Biochemist: The target is a response regulator from Chelativorans, possibly a single domain of it: MNQVLVVADSPILRIVVARTLERIYLKPIPVRPDVAVTTLASRRPSTVIFDAATDDEFLDPLLAELSRLRRGSQEVLPRVLMIEEPDQEDLKPGFAGLVDARIAKPITPDTLQPVIERLIGR

The starting nanobody, numbered sequentially along its chain, is: QVQLVESGGGLVQAEGSLRLSCLVSGDTFELGVLGWYRQAPGKQREFVARIGVFGSTKYADSVRGRFTISKDNSKKTLYLQMGSLQPEDTAVYYCRLVAKGIYWGQGTQVTVSS

Predicted structure:
Amino acid sequence: MNQVLVVADSPILRIVVARTLERIYLKPIPVRPDVAVTTLASRRPSTVIFDAATDDEFLDPLLAELSRLRRGSQEVLPRVLMIEEPDQEDLKPGFAGLVDARIAKPITPDTLQPVIERLIGR
Amino acid sequence: QVQLVESGGGLVQAEGSLRLSCLVSGDTFELGVLGWYRQAPGKQREFVARIGVFGSTKYADSVRGRFTISKDNSKKTLYLQMGSLQPEDTAVYYCRLVAKGIYWGQGTQVTVSS
């Protein structure tokens, strides 16, 4: 599948990521954090991009579910890209191996596109 | 399928203590963030405390140092130990789970008399 779940509170960030995905013929599913786990379960995207600034009340369950899916399958796992603040250093120890790629804010379609392409093997 | 059932509320004197429990049915307990909220009559529901998937805790300033949140994964139960209770703590206390969705209990009344 070519669906990419995009999880962020910021509407601007959702737009920038969605436009970048559309440039390379991927289908963005932009959502607010409170529906991310439900959407992950129902849409089964091949890639998840999330904003690390997301409140951990919603981020923890999302990361826990992604971790469960990757342990439970030897097949295609959702690929995981984290968008982070420039000085962001800490992922909680239980999630350290979950993130396949990282990009620091500020992002533009031009800075984000090569990171996504490398993540998905183009 | 997910149900949250609070218990342990009641009437208590100021400076007293209560322990609230929230039993969670279903299999999402360990993957979710669990918390307590409260609502006094005529006021908005407000955050009290939460505990993350790996056990990190957060508290509202008004309860910090007096309340302790904890959970027991084997019993699928969330707890709130409330100490040094004041009349301002009088409210309906709600259990909340954020996992695949957001789930609320029906609440338990806590009344603190002076």
């Amino acid at each position: 599948m070519n669906q990419v779940l995009v999880v962020a509170d910021s509407p601007i960030l959702r737009i920038v990521v969605a436009r970048t995905l559309e440039r390379i013929y991927l289908k963005p599913i932009p959502v607010r954090p409170d529906v991310a786990v439900t959407t992950l379960a129902s849409r089964r995207p091949s890639t998840v991009i999330f904003d690390a600034a997301t409140d951990d009340e919603f981020l923890d369950p999302l990361l826990a579910e992604l971790s469960r899916l990757r342990r439970g399958s030897q097949e295609v796992l959702p690929r995981v890209l984290m968008i982070e603040e420039p000085d962001q250093e800490d992922l909680k120890p239980g999630f350290a191996g979950l993130v396949d790629a990282r990009i620091a804010k500020p992002i533009t379609p031009d800075t984000l596109q090569p990171v996504i392409e490398r993540l998905i093997g183009r | 399928q997910v149900q949250l059932v609070e218990s342990g509320g009641g009437l208590v004197q100021a400076e007293g203590s209560l322990r609230l429990s929230c039993l969670v049915s279903g299999d999402t307990f360990e993957l979710g963030v669990l918390g307590w909220y409260r609502q006094a009559p005529g006021k908005q529901r407000e955050f009290v405390a939460r505990i993350g998937v790996f056990g990190s805790t957060k508290y509202a300033d008004s309860v910090r140092g007096r309340f302790t949140i904890s959970k027991d994964n084997s019993k699928k139960t969330l707890y709130l130990q409330m100490g040094s209770l004041q009349p301002e703590d009088t409210a309906v206390y709600y259990c909340r789970l954020v996992a695949k969705g957001i789930y609320w209990g029906q609440g338990t009344q806590v009344t603190v008399s002076s």

Structural biologist: All structures and effects on binding here are computed, not measured, and reflect how a structure prediction model judges the interface.

Biochemist: What does L to M at position 31, in the binder's CDR1, do?

Structural biologist: It is predicted to improve binding, and this mutant becomes the current lead. Leucine only grazes the target's P61, A64, E65 and R68, whereas methionine rests against A64 and R68. Its longer, flexible side chain probably reaches that helix more easily.

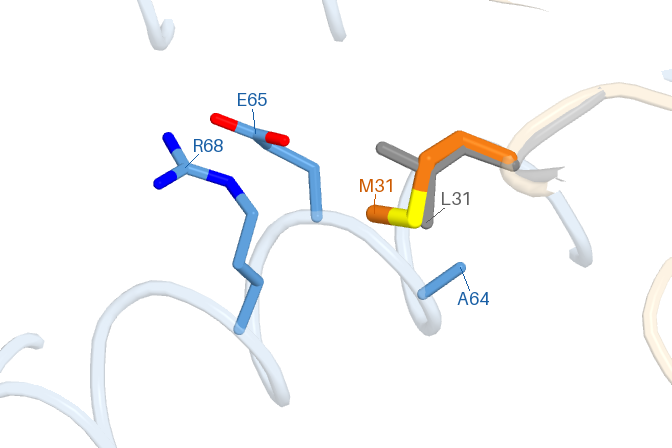
L to M at position 31, with the old side chain gray, the new one orange and target A64, E65 and R68 blue. In every panel, a dashed line is a polar contact in that particular model; the discussion ignores those that don't recur across predictions.

Biochemist: What about F to Y at position 54 in CDR2, with A to F at 99 and I to H at 102 in CDR3?

Structural biologist: That mutant is expected to be a much weaker binder. In the lead, F54 lies against target G94 and F95, while A99 and I102 skim the surface. The mutant cannot be placed reliably, so its contacts offer no explanation.

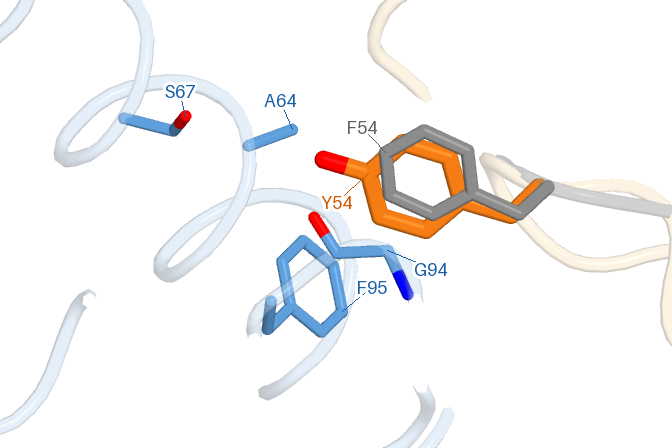
F to Y at position 54, overlaid on the earlier pose, with target A64, S67, G94 and F95.

Biochemist: And G to V at position 52, in CDR2?

Structural biologist: The modelled interface deteriorates sharply, leaving no dependable placement. The glycine sits just at the edge of target D60, so there may be no room for a branched side chain.

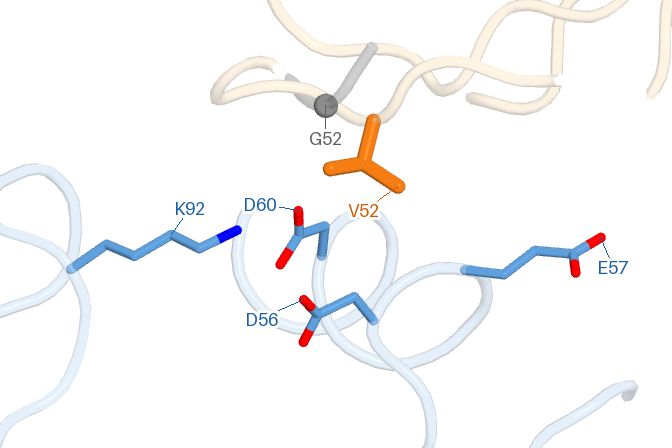
G to V at position 52, with target D56, E57, D60 and K92.

Biochemist: How about V to I at position 33 in CDR1, plus R to H at 96 in CDR3?

Structural biologist: The pair badly underperforms in silico. The lead's V33 nestles against target E57, D60 and P61, and R96 forms a salt bridge with E57. Short, mostly neutral histidine would probably lose that bridge, though the mutant's position is uncertain and either mutation could be responsible.

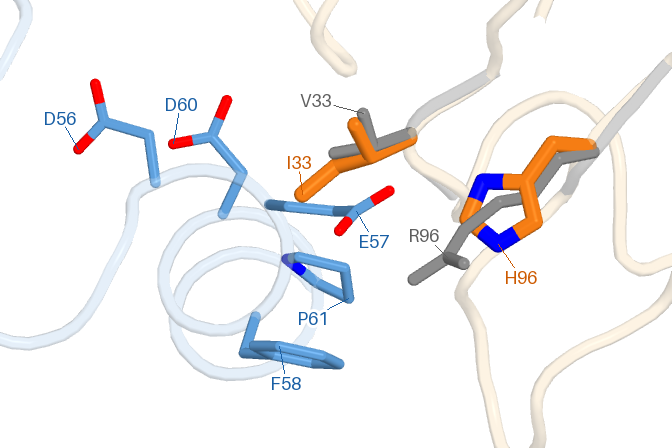
V to I at position 33 and R to H at 96, overlaid on the earlier pose, with target E57, D60 and P61.

Biochemist: Take G to S at position 32 in CDR1, R to L at 50 in CDR2 and R to I at 96.

Structural biologist: This mutant is predicted to bind far more weakly, and its orientation is unresolved. The lead's R50 pairs with target D55, and R96 with E57. Hydrophobic replacements would presumably leave those carboxylates without partners.

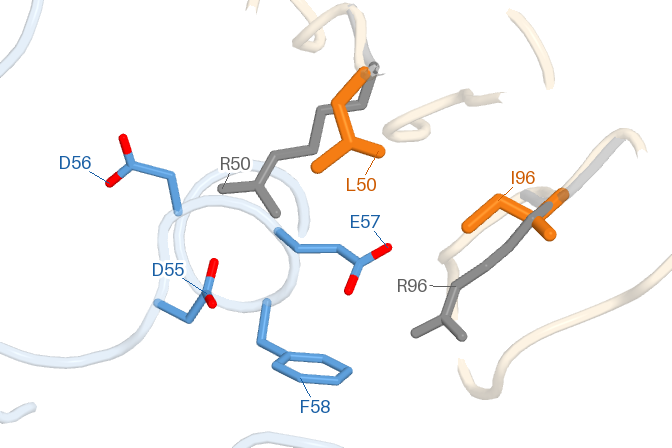
R to L at position 50 and R to I at 96, overlaid on the earlier pose, with target D55 through F58.

Biochemist: What happens with F to V at position 54 and R to W at 96?

Structural biologist: They are predicted to impair binding severely. No trustworthy complex emerges, but valine offers less surface to target G94 and F95, and tryptophan has no charge for E57.

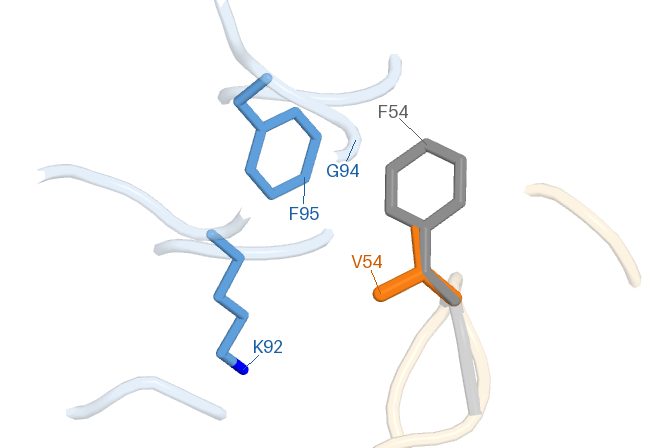
F to V at position 54, overlaid on the earlier pose, with target K92, G94 and F95.

Biochemist: And R to K at position 50 with R to N at 96?

Structural biologist: A far weaker binder is expected, with no clear docking position. Lysine keeps the charge facing target D55 but shortens the reach, while asparagine cannot form a salt bridge with E57. Their effects cannot be separated here.

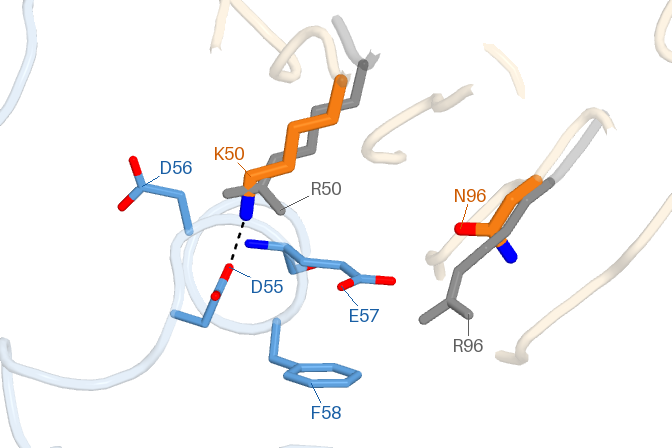
R to K at position 50 and R to N at 96, with target D55 through F58.

Biochemist: What of G to L at position 32, V to L at 53 in CDR2 and I to P at 102?

Structural biologist: In silico, this mutant greatly underperforms. The lead's V53 fits against target D60 and A64, and G32 brushes P61. Leucines might crowd that helix and proline might distort CDR3, but the predicted complex is too uncertain to tell.

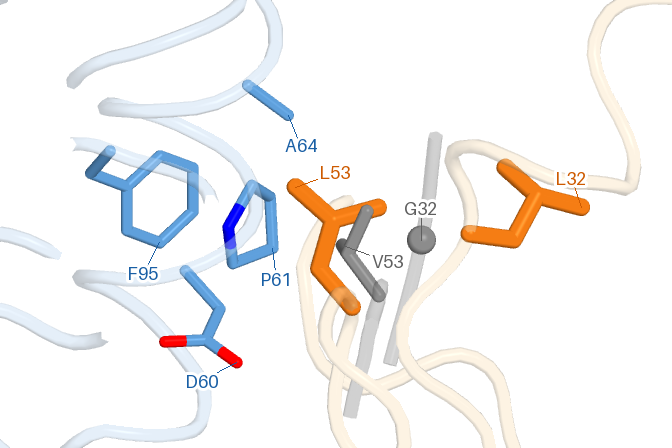
V to L at position 53 and G to L at 32, overlaid on the earlier pose, with target D60, P61 and A64.

Biochemist: How does R to K at position 96 fare?

Structural biologist: Predicted binding is essentially unchanged, so the current lead stays. Lysine makes the same salt bridge with target E57, suggesting that positive charge matters more here than arginine's particular shape.

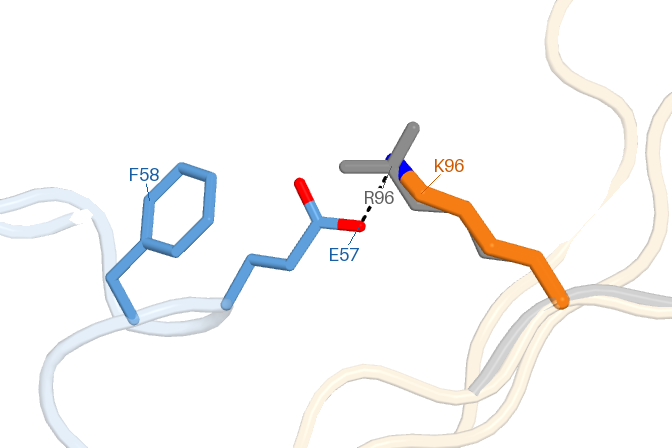
R to K at position 96, with target E57 and F58.

Biochemist: And R to H at position 50 with V to L at 53?

Structural biologist: The modelled interface deteriorates greatly, and the binder's placement becomes unreliable. Histidine probably cannot sustain the bridge to target D55, and leucine may fit poorly beside D60 and A64.

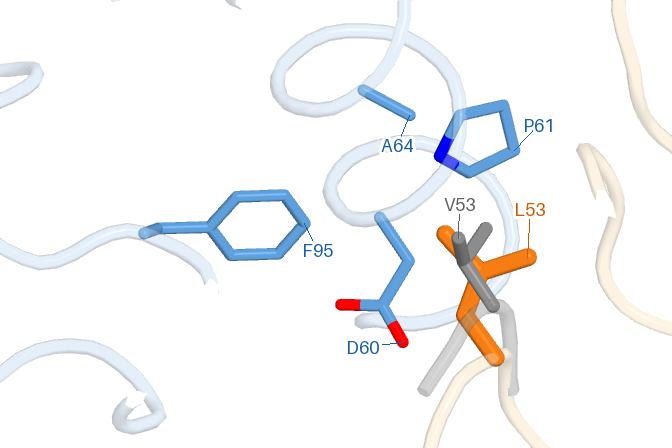
V to L at position 53, with target D60, P61, A64 and F95.

Biochemist: What does R to Q at position 50 do?

Structural biologist: It is predicted to impair binding. Arginine bridges to target D55 and leans on E57, while glutamine makes only glancing contact with them. Polarity without charge seems insufficient at this acidic patch.

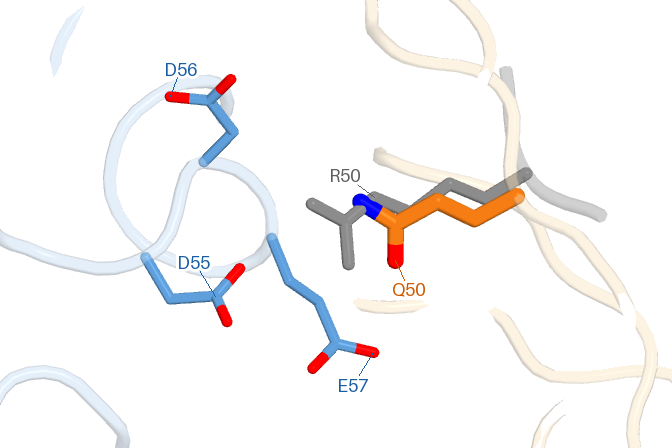
R to Q at position 50, with target D55, D56 and E57.

Biochemist: And R to Y at position 50?

Structural biologist: That mutant is predicted to bind much more weakly, with no credible arrangement on the target. Like glutamine, tyrosine lacks the charge for target D55, and its rigid ring may also be harder to accommodate.

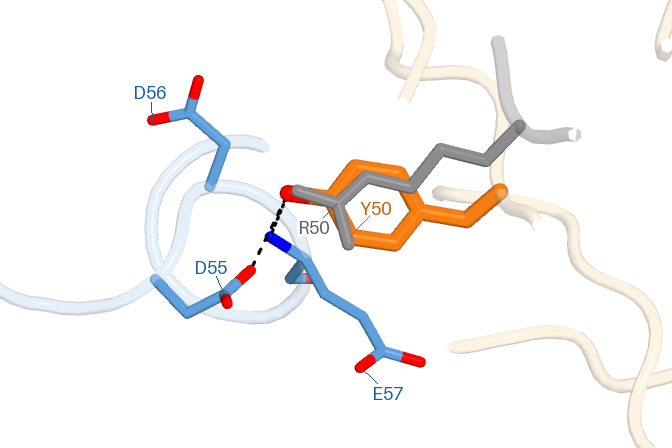
R to Y at position 50, with target D55, D56 and E57.

Biochemist: Consider G to W at position 52, F to T at 54 and G to F at 101 in CDR3.

Structural biologist: Together they underperform heavily in silico, and the new contacts cannot be determined. The lead's glycines lightly touch target D60 and T38. Large rings could crowd those spots, while threonine gives up the aromatic surface facing target G94 and F95.

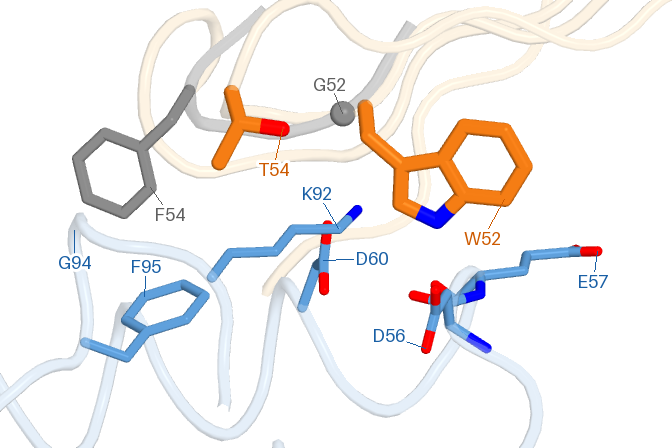
G to W at position 52 and F to T at 54, with target D60, G94 and F95.

Biochemist: What about K to W at position 100, in CDR3?

Structural biologist: It is expected to give a weaker binder. Tryptophan retains lysine's contact with target V37 and the backbone hydrogen bond to T38, and adds A41 and E65. However, the binder's M31 loses its hold on A64 and R68, so fitting the ring may cost packing nearby.

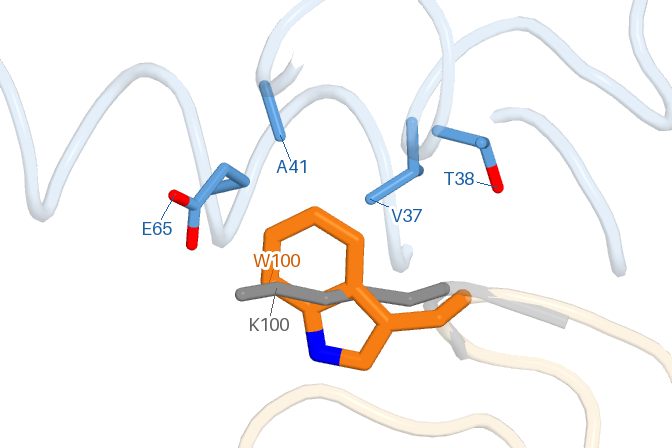
K to W at position 100, with target V37, T38, A41 and E65.

Biochemist: And F to W at position 54 with G to L at 101?

Structural biologist: This mutant is predicted to bind more tightly, and both mutations join M31 in the current lead. Where phenylalanine meets target G94 and F95, tryptophan spans D60, L63, A64 and G94. The binder's L101 makes no lasting contact, and R50 stops leaning on target E57. The broader ring is a plausible cause, though neither mutation is tested alone.

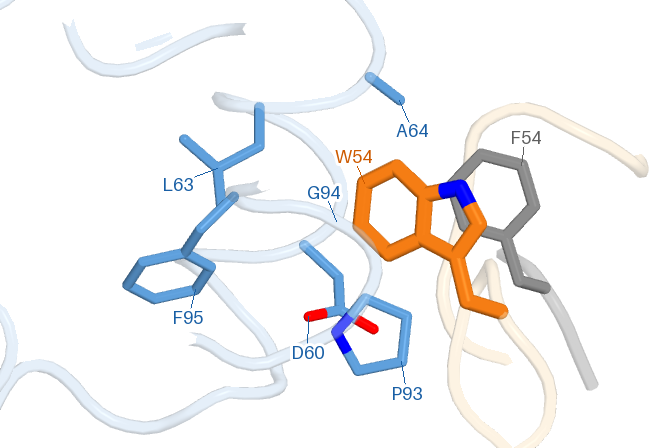
F to W at position 54, with target D60, L63, A64 and P93 through F95.

Biochemist: How about V to F at position 98 and K to R at 100, both in CDR3?

Structural biologist: The modelled interface deteriorates severely. Phenylalanine contacts target E57 and F58 as valine does. Arginine keeps V37, loses T38 and bridges to E65, but approaches the target's positive R68. The binder's R50 gains a bridge to E57, while V33 loses D60. Repulsion or crowding may outweigh the new bridges.

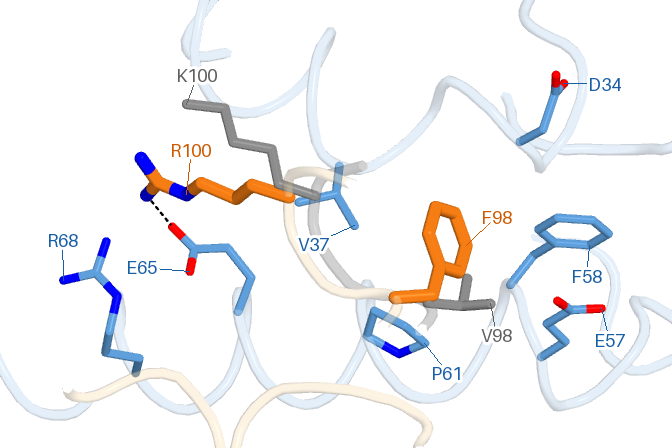
V to F at position 98 and K to R at 100, with target V37, E57, F58, E65 and R68.

Biochemist: Take S to D at position 56 in CDR2, R to K at 96 and K to A at 100.

Structural biologist: This mutant outperforms the current lead in silico and replaces it, carrying all three mutations forward. K96 preserves the bridge to target E57, and A100 keeps V37 but loses T38. The binder's D56, unlike the serine, comes close to the target's D56 and D60, which ought to repel it. These contacts do not explain the gain.

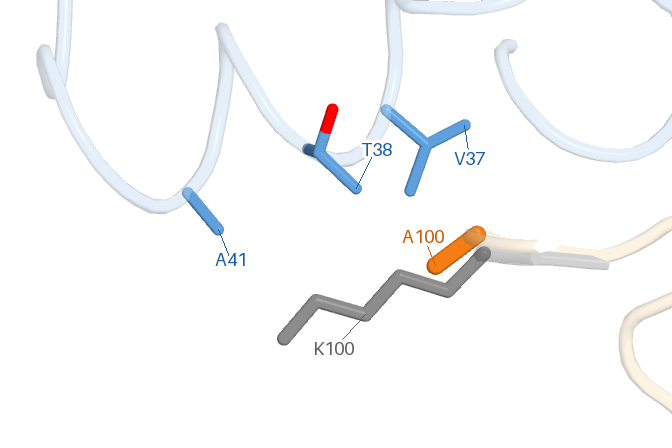
K to A at position 100, with target V37, T38 and A41.

Biochemist: What happens with V to T at position 33, V to G at 98 and A to F at 100?

Structural biologist: Binding is predicted to be far weaker, with no settled geometry. Glycine removes the side chain lying against target E57 and F58, threonine adds polarity beside P61, and phenylalanine adds bulk near V37. Any of these might contribute.

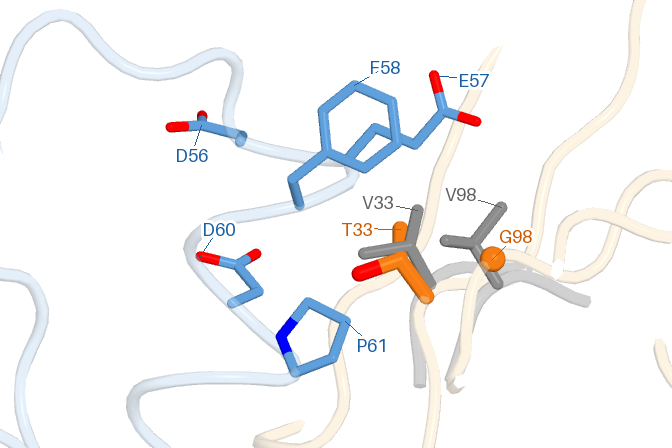
V to T at position 33 and V to G at 98, overlaid on the earlier pose, with target E57, F58 and P61.

Biochemist: And V to T at position 33 with G to Y at 52?

Structural biologist: The pair is predicted to impair binding greatly. Threonine hydrogen-bonds to the backbone of target E57 but loses D60, while tyrosine hydrogen-bonds to target D56 and presses against D60. The binder's R50 switches its bridge from D55 to E57, and W54 trades D60 for F95. Tyrosine may be displacing its neighbours, though its effect is not isolated.

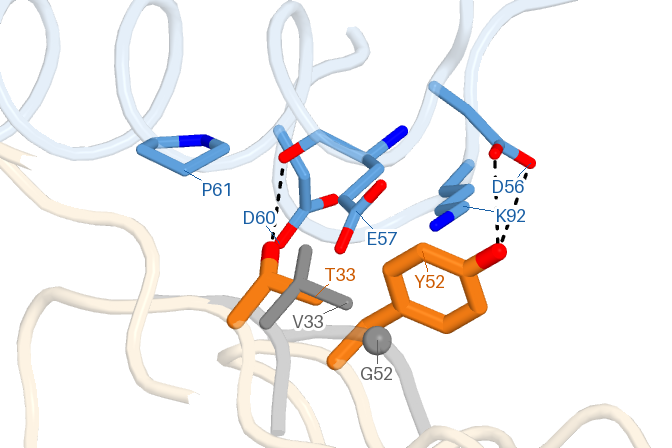
V to T at position 33 and G to Y at 52, with target D56, E57, D60, P61 and K92.

Biochemist: Which design comes out best overall?

Structural biologist: The one carrying M31, W54, D56, K96, A100 and L101. Its interface is confidently modelled, and it is predicted to bind far more tightly than the starting nanobody: QVQLVESGGGLVQAEGSLRLSCLVSGDTFEMGVLGWYRQAPGKQREFVARIGVWGDTKYADSVRGRFTISKDNSKKTLYLQMGSLQPEDTAVYYCKLVAALIYWGQGTQVTVSS

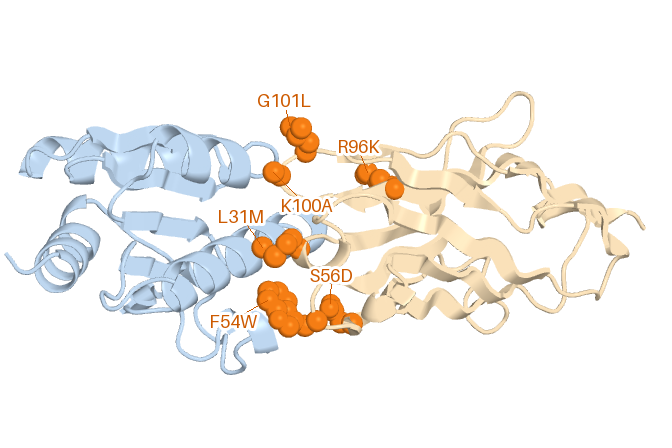
The whole final complex, with the target pale blue, the binder pale orange and side chains that differ from the start as orange spheres.

Biochemist: So what does this target want from a binder?

Structural biologist: The predictions favor positive charges facing its acidic patch: arginine at binder position 50 for target D55, and lysine or arginine at 96 for E57. They favor compact valines at 33, 53 and 98 along the target's E57 to P61 stretch, and methionine at 31 reaching A64, E65 and R68. The best design also has a broad tryptophan at 54, spanning target L63, A64, P93 and G94, and a small alanine at 100 against V37. The preferences for the valines, tryptophan and alanine rest on combined mutations, so they are less certain.

The predictions argue against removing the charge at 50 or 96, enlarging glycine 52, or placing bulky residues at 98 or 100. Extra hydrogen bonds or salt bridges seem a poor trade when existing packing is disturbed.